# Antibody loops against ribosomal protein bS6

The target is small ribosomal subunit protein bS6 from Caminibacter mediatlanticus: MSLRHYETMVIVKPTLTDEEKEAIIDNIKKVISDFKGEVVAVDNIGVRELAYPIEKFERGHYYIIYYKAPAEAVIELERQLRYNEEVLRFMTVKYETKKDIKRWEEMAKNV

The starting antibody Fv, numbered sequentially along each chain, is: VH: EVQLVESGGGLVQPGGSLRLSCAASGFSLSFYAIHWVRQAPGKGLEWVASINSGDDYTYYADSVKGRFTISADTSKNTAYLQMNSLRAEDTAVYYCARELYMGFATFAYWGQGTLVTVSS VL: DIQMTQSPSSLSASVGDRVTITCRASQSIYSNLAWYQQKPGKAPKLLIYSASTLQSGVPSRFSGSRSGTDFTLTISSLQPEDFATYYCQQARRFPLTFGQGTKVEIK

Predicted structure:
């Protein structure tokens, strides 16, 4: 099973405790690991004031997860994120070309 | 790779209309706001309009409100700027830009720009 | 509306010099400030976001800082390729606004 390079950005409610946020990230790691994937980096960007509201929140806590996984992992991860009411938004980008993968590697390294 | 390509610029008379296009690739317009930023010859940068298709928000600079309309066709992954009642001061290079993160209005990706000249 | 007052409007410096450009917001924008570099005939390039965070691929000689509503872009050792115009931009509230720009010329 070939592993593909992915980036998933997750925005969670800014009102969560540190423990609640860690639980979300740990579950993301677990889903990826369950499909024999590898989380390469987690960029904890932090709470940001938004230029426009997301689901009526004026702030959001941003994470970017860089990982390698089979496509099936992404399907299950996004299903779980969609049903998690503490997740405001998520988006996954797949990196496919040699040029894009090199850019992905540089971004993950700079976390 | 993320790319933005503007088109539709040209020479137009005052009072005329023009529609600019911003063709996006490498990401979905459903997930990122698109912004139009213009630059008059020899001048600084001026934000013009923004659209967030995901939450149906549009924003306009006061100088263009009522005259310009920003829109998006997510099936074509293309944003548009309809410019009506054009004035000489609208003469500029028009850039489309994508924000760095959803919810941030920090312009990480820019197109090459398209020149609009409004002249008699 | 949030006004961004940028200074100086232009400067000349030698290769290797430390260059500082400042930008002041007319009201609090938290750290929602970006710095851009623009070379003649090209689109702007994002250098710094969130006041102090370096964009991927930007050389480490660039840095940003904040003190209240005052923001600073520093180039620690000016290189020939740094000849450009620099803009700050607040990203806190619409209408989004830019500073008027600083043209950096290499002696």
């Amino acid at each position: 099973m070939s592993l593909r390079h992915y980036e998933t950005m997750v925005i969670v409610k800014p009102t969560l405790t540190d423990e609640e946020k860690e639980a979300i990230i740990d579950n993301i790691k677990k889903v990826i690991s369950d499909f024999k994937g590898e989380v390469v980096a987690v960029d904890n960007i932090g709470v940001r004031e938004l230029a426009y509201p997301i689901e009526k929140f004026e702030r959001g806590h941003y994470y970017i997860i860089y990982y390698k996984a089979p496509a099936e992992a992404v399907i299950e991860l996004e299903r779980q994120l969609r049903y998690n009411e503490e997740v405001l938004r998520f988006m996954t980008v797949k990196y496919e070309t040699k040029k894009d993968i090199k850019r992905w590697e540089e971004m993950a390294k700079n976390v | 790779e993320v790319q933005l390509v503007e088109s539709g610029g040209g020479l137009v008379q005052p009072g005329g209309s023009l529609r600019l296009s911003c063709a996006a690739s490498g990401f979905s317009l459903s997930f990122y706001a698109i912004h139009w930023v213009r630059q008059a010859p020899g001048k600084g940068l001026e934000w013009v309009a923004s659209i967030n298709s995901g939450d149906d928000y549009t924003y306009y600079a006061d100088s263009v409100k009522g005259r310009f309309t920003i829109s998006a066709d997510t099936s074509k992954n293309t944003a548009y700027l309809q410019m009506n009642s054009l004035r000489a001061e609208d003469t500029a290079v028009y850039y489309c830009a994508r924000e760095l993160y959803m919810g941030f209005a920090t312009f990480a990706y820019w197109g090459q720009g398209t020149l609009v000249t409004v002249s008699s | 509306d949030i006004q961004m007052t940028q200074s100086p409007s232009s400067l000349s410096a030698s290769v290797g010099d430390r260059v500082t450009i400042t930008c002041r917001a007319s009201q609090s924008i938290y750290s929602n400030l970006a710095w851009y570099q623009q070379k003649p005939g090209k689109a702007p390039k994002l250098l710094i976001y969130s006041a102090s965070t370096l964009q991927s691929g930007v050389p480490s000689r660039f840095s940003g800082s904040r003190s209240g509503t005052d923001f600073t872009l520093t180039i620690s050792s000016l290189q020939p390729e740094d000849f450009a115009t620099y803009y700050c931009q607040q990203a806190r509230r619409f209408p989004l606004t830019f500073g008027q720009g600083t043209k950096v010329e290499i002696k």

Every structure and binding effect described here is predicted by computation, not measured.

## The heavy-chain loops

What does VH G54F do in CDR-H2? It is computed to be favorable, and this variant becomes the template, the design on which further mutations are made. Glycine had no lasting contact with the target, whereas phenylalanine lies against target Y52 and R89. The ring probably helps by covering surface that glycine cannot reach.

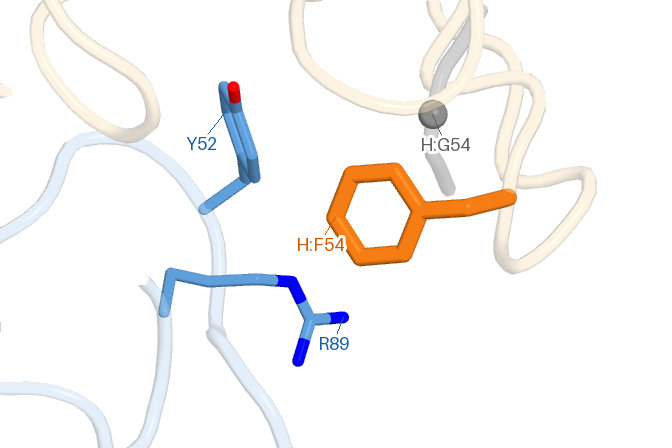
VH G54F beside target Y52 and R89, with the old side chain gray, the new one orange and target residues blue. These views use one predicted model apiece and draw its polar contacts as dashes; the description keeps to bonds found in a majority of the models.

How do VH A33V in CDR-H1 and VH Y101E in CDR-H3 fare together? The pair is computed to be unfavorable and is dropped. VH A33 rested on target Y52, and VH Y101 on target M9, Y62 and I64. The variant has no reliable modelled pose. A charge on that nonpolar patch could be costly, as could crowding by valine, but the effects cannot be separated.

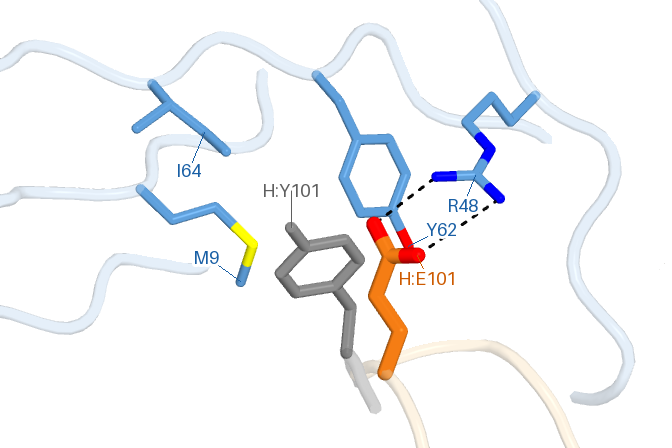
VH Y101E with target M9, R48, Y62 and I64.

What follows from VH M102G in CDR-H3? The computed effect is strongly unfavorable, so the template stands. Methionine packed against target I54 and R89, while its backbone hydrogen-bonded to target Y62. With glycine, the complex cannot be placed confidently. Lost packing and a looser loop are plausible causes.

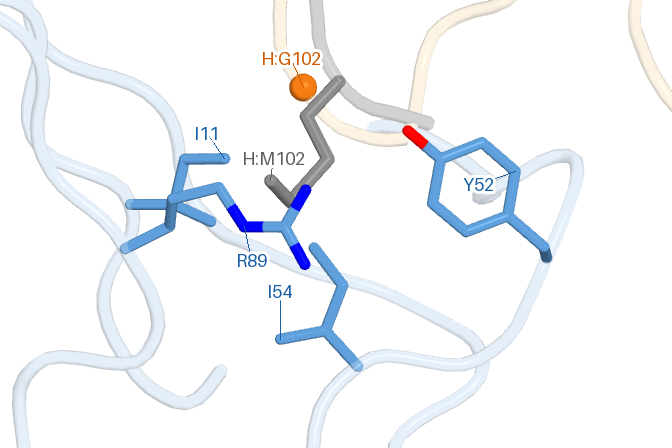
VH M102G with target I11, Y52, I54 and R89.

And VH M102F, at the same position? This is computed to be unfavorable, though less so than glycine, and methionine stays. Again the pose is uncertain. Nonpolar character alone seems insufficient: a broad ring may fit poorly where methionine met target I54 and R89.

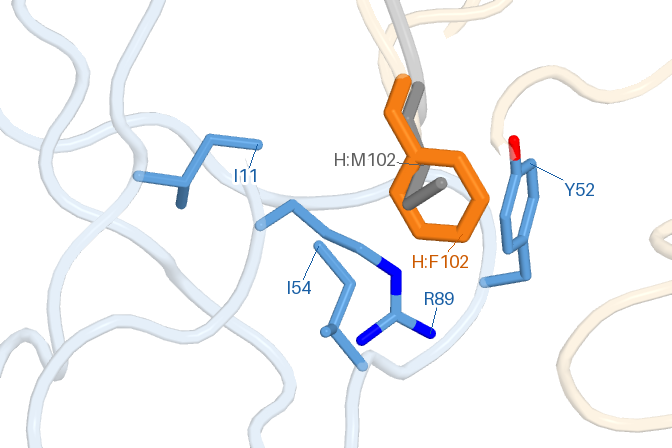
VH M102F with target I11, Y52, I54 and R89.

## Around target Y52 and M91

What happens with VH Y59T in CDR-H2 plus VL S56Q in CDR-L2? The variant is computed to be unfavorable and is set aside. VH Y59 grazed target Y52 and P53, contacts that threonine does not sustain. VL Q56 packs against target M107, which serine only brushed. Meanwhile, VH Y57 gains contact with target Y52 and VH F54 loses it. That rearrangement may matter, but neither mutation can be blamed individually.

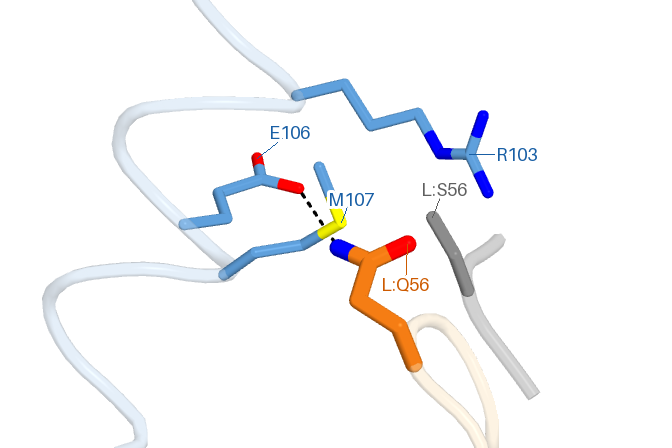
VL S56Q with target R103, E106 and M107.

What is the effect of VH E99N in CDR-H3? It is computed to be highly unfavorable, and the template is unchanged. Glutamate both hydrogen-bonded to target Y52 and packed against it. No dependable pose emerges with asparagine, which is shorter and neutral and may be unable to reproduce that bond.

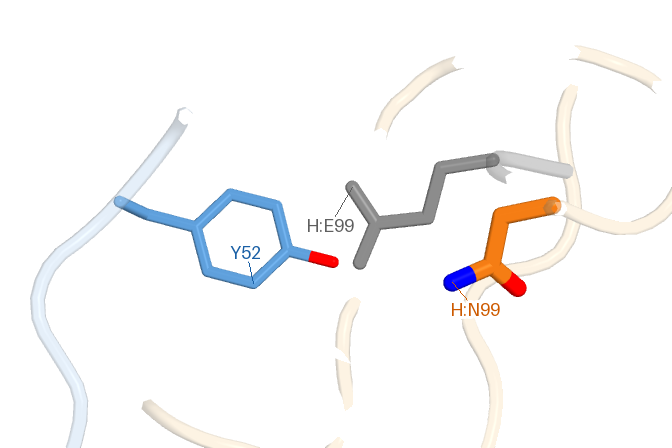
VH E99N with target Y52.

Where does combining VH F31N in CDR-H1 with VH M102P lead? To a variant computed to be favorable, so both mutations enter the template. VH F31 only skimmed target F90, whereas asparagine packs against target M91. Proline trades methionine's contacts with target I54 and R89 for target M9, I11 and M91, keeping the backbone hydrogen bond to target Y62. Its compact ring may suit this nonpolar patch and steady the loop, although the credit belongs to the pair.

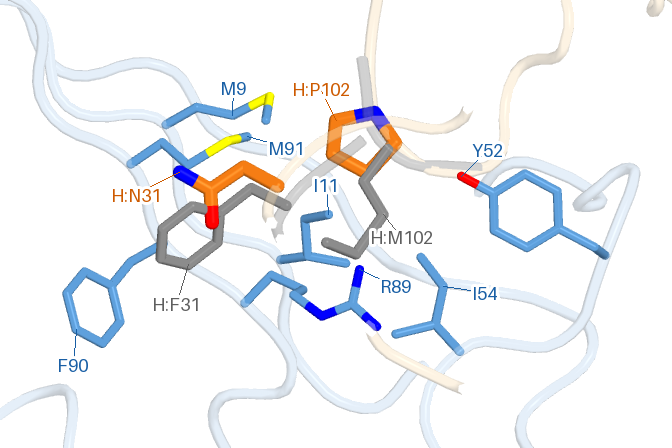
VH M102P and VH F31N with target M9, I11, Y52, I54, R89, F90 and M91.

What about VH N52F in CDR-H2 with VL Y30W in CDR-L1? Together they are computed to be strongly unfavorable, and neither is kept. VH N52 lay against target Y52, and VL Y30 against target E49. Both replacements are larger, so either might crowd its site, but without a trustworthy pose this remains a guess.

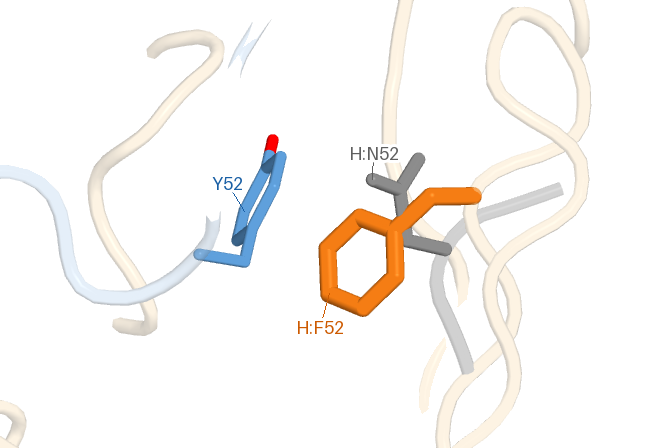
VH N52F with target Y52.

## The light chain and neighboring heavy-chain positions

How does the template respond to VL N32D in CDR-L1 and VL S56T? The computed result is very unfavorable, and both are discarded. VL N32 hydrogen-bonded to the backbone of target E49; aspartate instead forms a salt bridge with target R48. Threonine loses serine's faint touch on target R103. Also gone are the packing of VH P102 on target M91 and of VL Y30 on target E49, and the hydrogen bond from VL R92 to the target L50 backbone. The new salt bridge apparently cannot offset these wider losses.

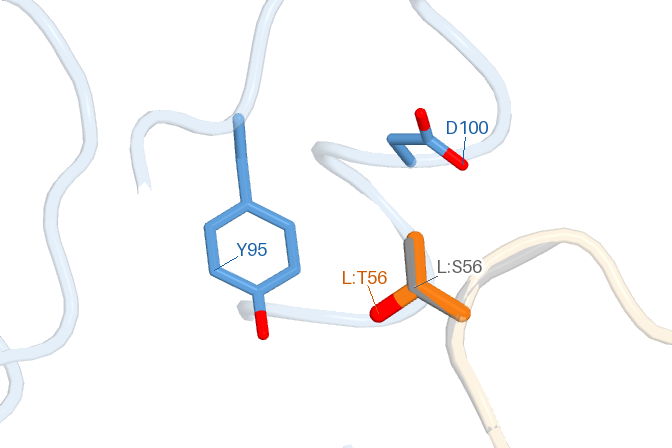
VL S56T with target Y95 and D100, the old binder overlaid on the new pose.

What comes of VH Y32R in CDR-H1 alongside VL S56H? This variant is computed to be markedly unfavorable and goes no further. Arginine packs against target M91, as tyrosine did. Histidine settles against target R103 and M107, where serine only grazed R103. The contacts alone do not explain the setback.

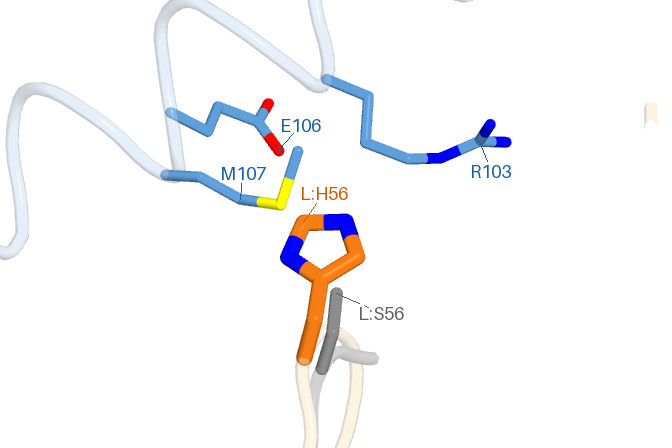
VL S56H with target R103, E106 and M107.

What does VH G103K bring to CDR-H3? A strongly unfavorable computed effect, so glycine remains. Its backbone hydrogen-bonded to target Y52 and to the backbone of target A51. The lysine variant cannot be positioned reliably. So close an approach probably leaves little room for a long, charged side chain.

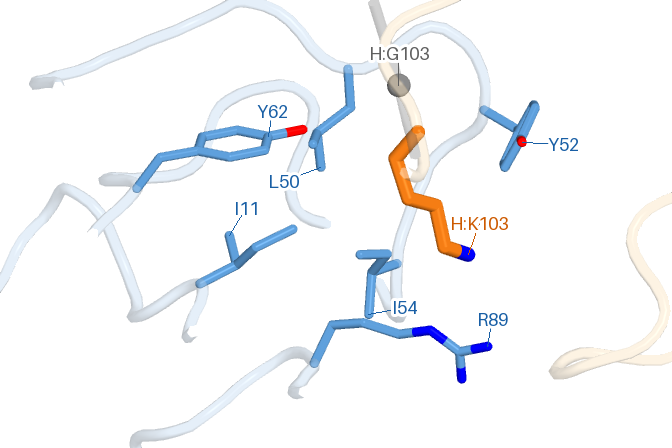
VH G103K with target I11, L50, Y52, I54, Y62 and R89.

How do VH F104V in CDR-H3 and VL R92P in CDR-L3 work out? They are computed to be highly unfavorable and are not adopted. Valine still meets target R48 and Y62, as phenylalanine did. Proline keeps arginine's packing on target E49, but loses the salt bridge to it and the hydrogen bond to the target L50 backbone. VL N32 also loses its bond to the target E49 backbone, and VL F94 leaves target Y52. The broken polar network is a likely cause, though valine's smaller surface may contribute.

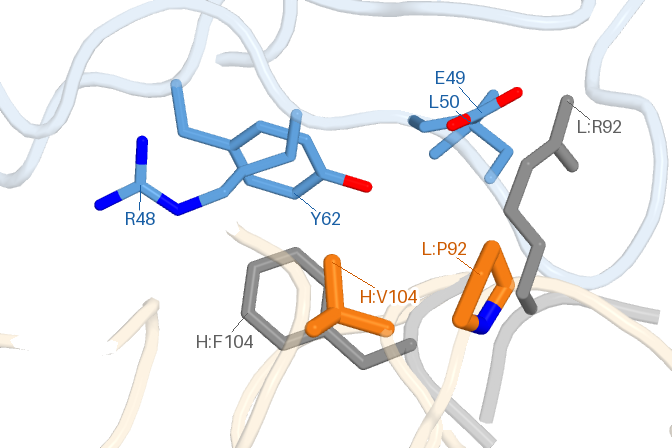
VH F104V and VL R92P with target R48, E49, L50 and Y62.

## CDR-H1 and CDR-H2

What does VH Y32R do alone? It is computed to be strongly unfavorable, and tyrosine stays. Both residues touch target M91, so the contacts offer no explanation. Methionine may simply suit an aromatic neighbor better than a charged one. This mutation could account for the earlier result with VL S56H, leaving histidine's own effect unclear.

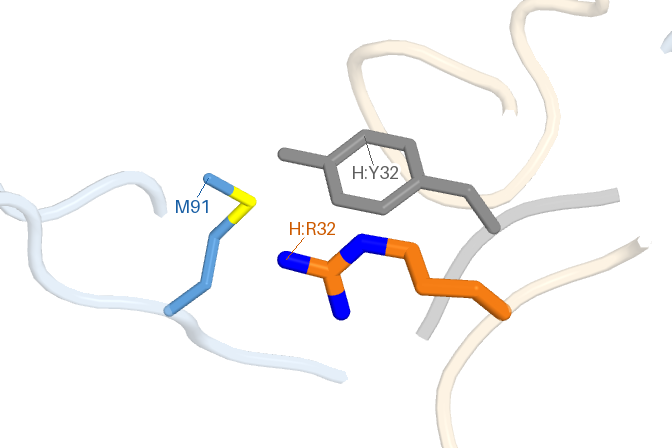
VH Y32R with target M91.

And VH F54S? The mutation is computed to be unfavorable, so the template keeps phenylalanine. Serine replaces packing against target R89 with a hydrogen bond to it, and VL S56 gains contact with target M107. Since phenylalanine also outperforms glycine, a broad ring against this arginine seems more valuable than a small polar contact.

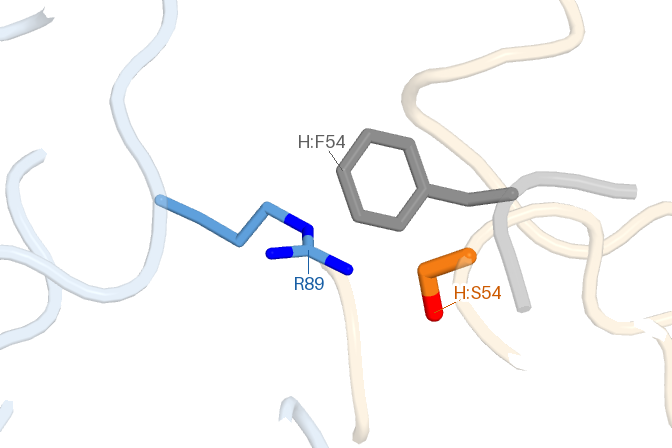
VH F54S with target R89.

## CDR-H3 and the target's strands

What changes with VH F104W? This variant is computed to be strongly favorable and becomes the template. Tryptophan retains phenylalanine's packing on target R48 and Y62, extends to target I45, and gains a backbone hydrogen bond with target R48. That arginine also picks up a hydrogen bond from VH T106 and packing from VL N32. The larger ring appears to organize the site, outweighing any repulsion as VH D55 nears the like-charged target E55.

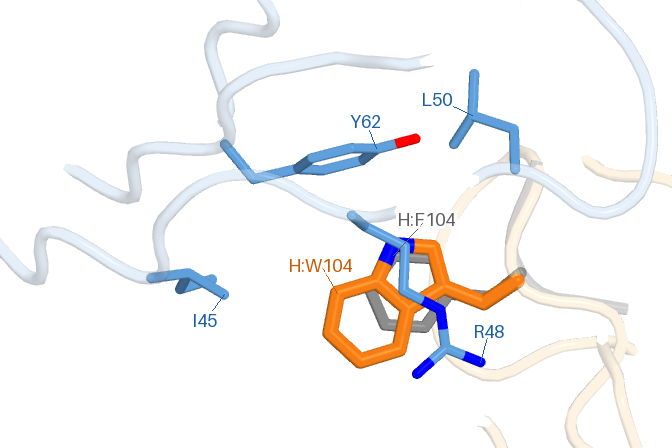
VH F104W with target I45, R48, L50 and Y62.

How does VH E99W fare? It is computed to be very unfavorable and is left out. Glutamate packed against and hydrogen-bonded to target Y52, while tryptophan yields no convincing pose. Taken with asparagine, this suggests that the site depends on glutamate's reach and hydrogen-bond-accepting carboxylate.

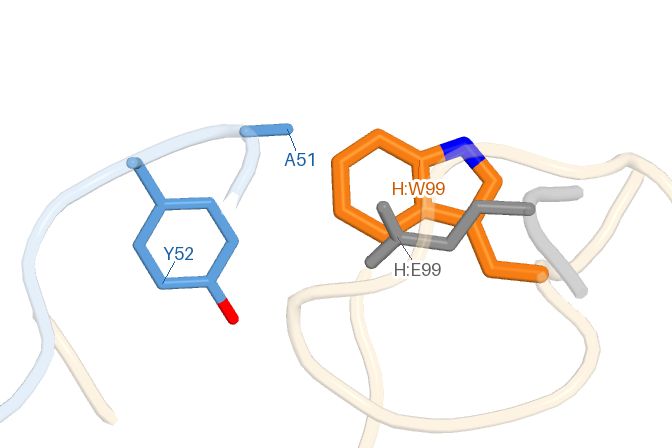
VH E99W with target A51 and Y52.

What is the outcome of VH Y101V? The computed effect is sharply unfavorable, and tyrosine is retained. Tyrosine spanned target M9, I45, Y62 and I64, but valine reaches only M9 and Y62. The hydrogen bonds from VH W104 and VH T106 to target R48 disappear, as does the close approach of VH D55 to target E55. The ring probably both covers the patch and braces the loop.

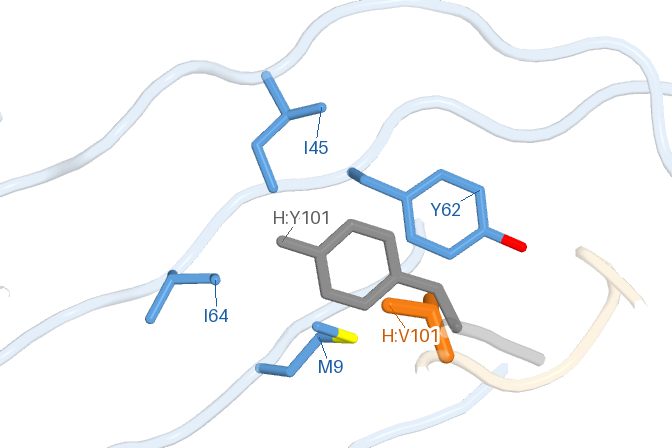
VH Y101V with target M9, I45, Y62 and I64.

## The interface as a whole

The best design carries VH F31N, G54F, M102P and F104W. It has a confidently modelled interface and is computed to be far more favorable than the start: VH: EVQLVESGGGLVQPGGSLRLSCAASGFSLSNYAIHWVRQAPGKGLEWVASINSFDDYTYYADSVKGRFTISADTSKNTAYLQMNSLRAEDTAVYYCARELYPGWATFAYWGQGTLVTVSS VL: DIQMTQSPSSLSASVGDRVTITCRASQSIYSNLAWYQQKPGKAPKLLIYSASTLQSGVPSRFSGSRSGTDFTLTISSLQPEDFATYYCQQARRFPLTFGQGTKVEIK

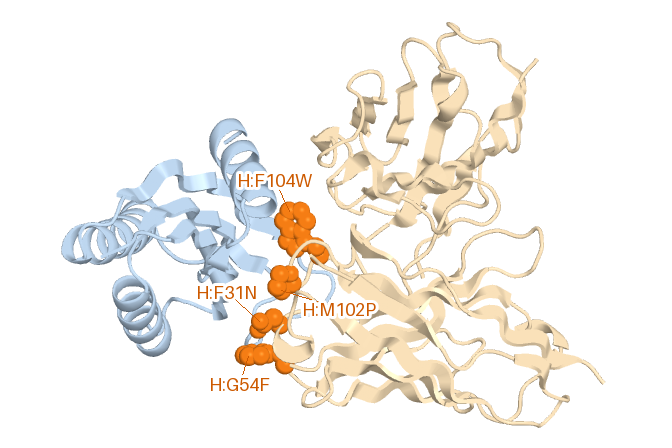
The final complex, with the target pale blue, the binder pale orange and side chains that differ from the start as orange spheres.

The predictions favor large aromatic residues against the target's strands: VH Y101 over target M9, I45, Y62 and I64, VH W104 against target I45, R48 and Y62, and VH F54 on target R89. They also favor VH Y32 beside target M91, and compact VH P102 on target I11 and M91, though proline was tested only together with VH N31.

Along the target loop, the predictions favor precise polar partners. VH E99 hydrogen-bonds to target Y52, and VH G103 lets the backbone approach target A51 and Y52. VL N32 and VL R92 secure target E49 and L50, although each was changed only in a pair.

The predictions argue against shrinking VH F54 or Y101, placing arginine at VH 32 or glycine or phenylalanine at VH 102, and replacing VH E99 or G103. No variant mutated at VL 56 improves on its template, even when it adds contact with the target.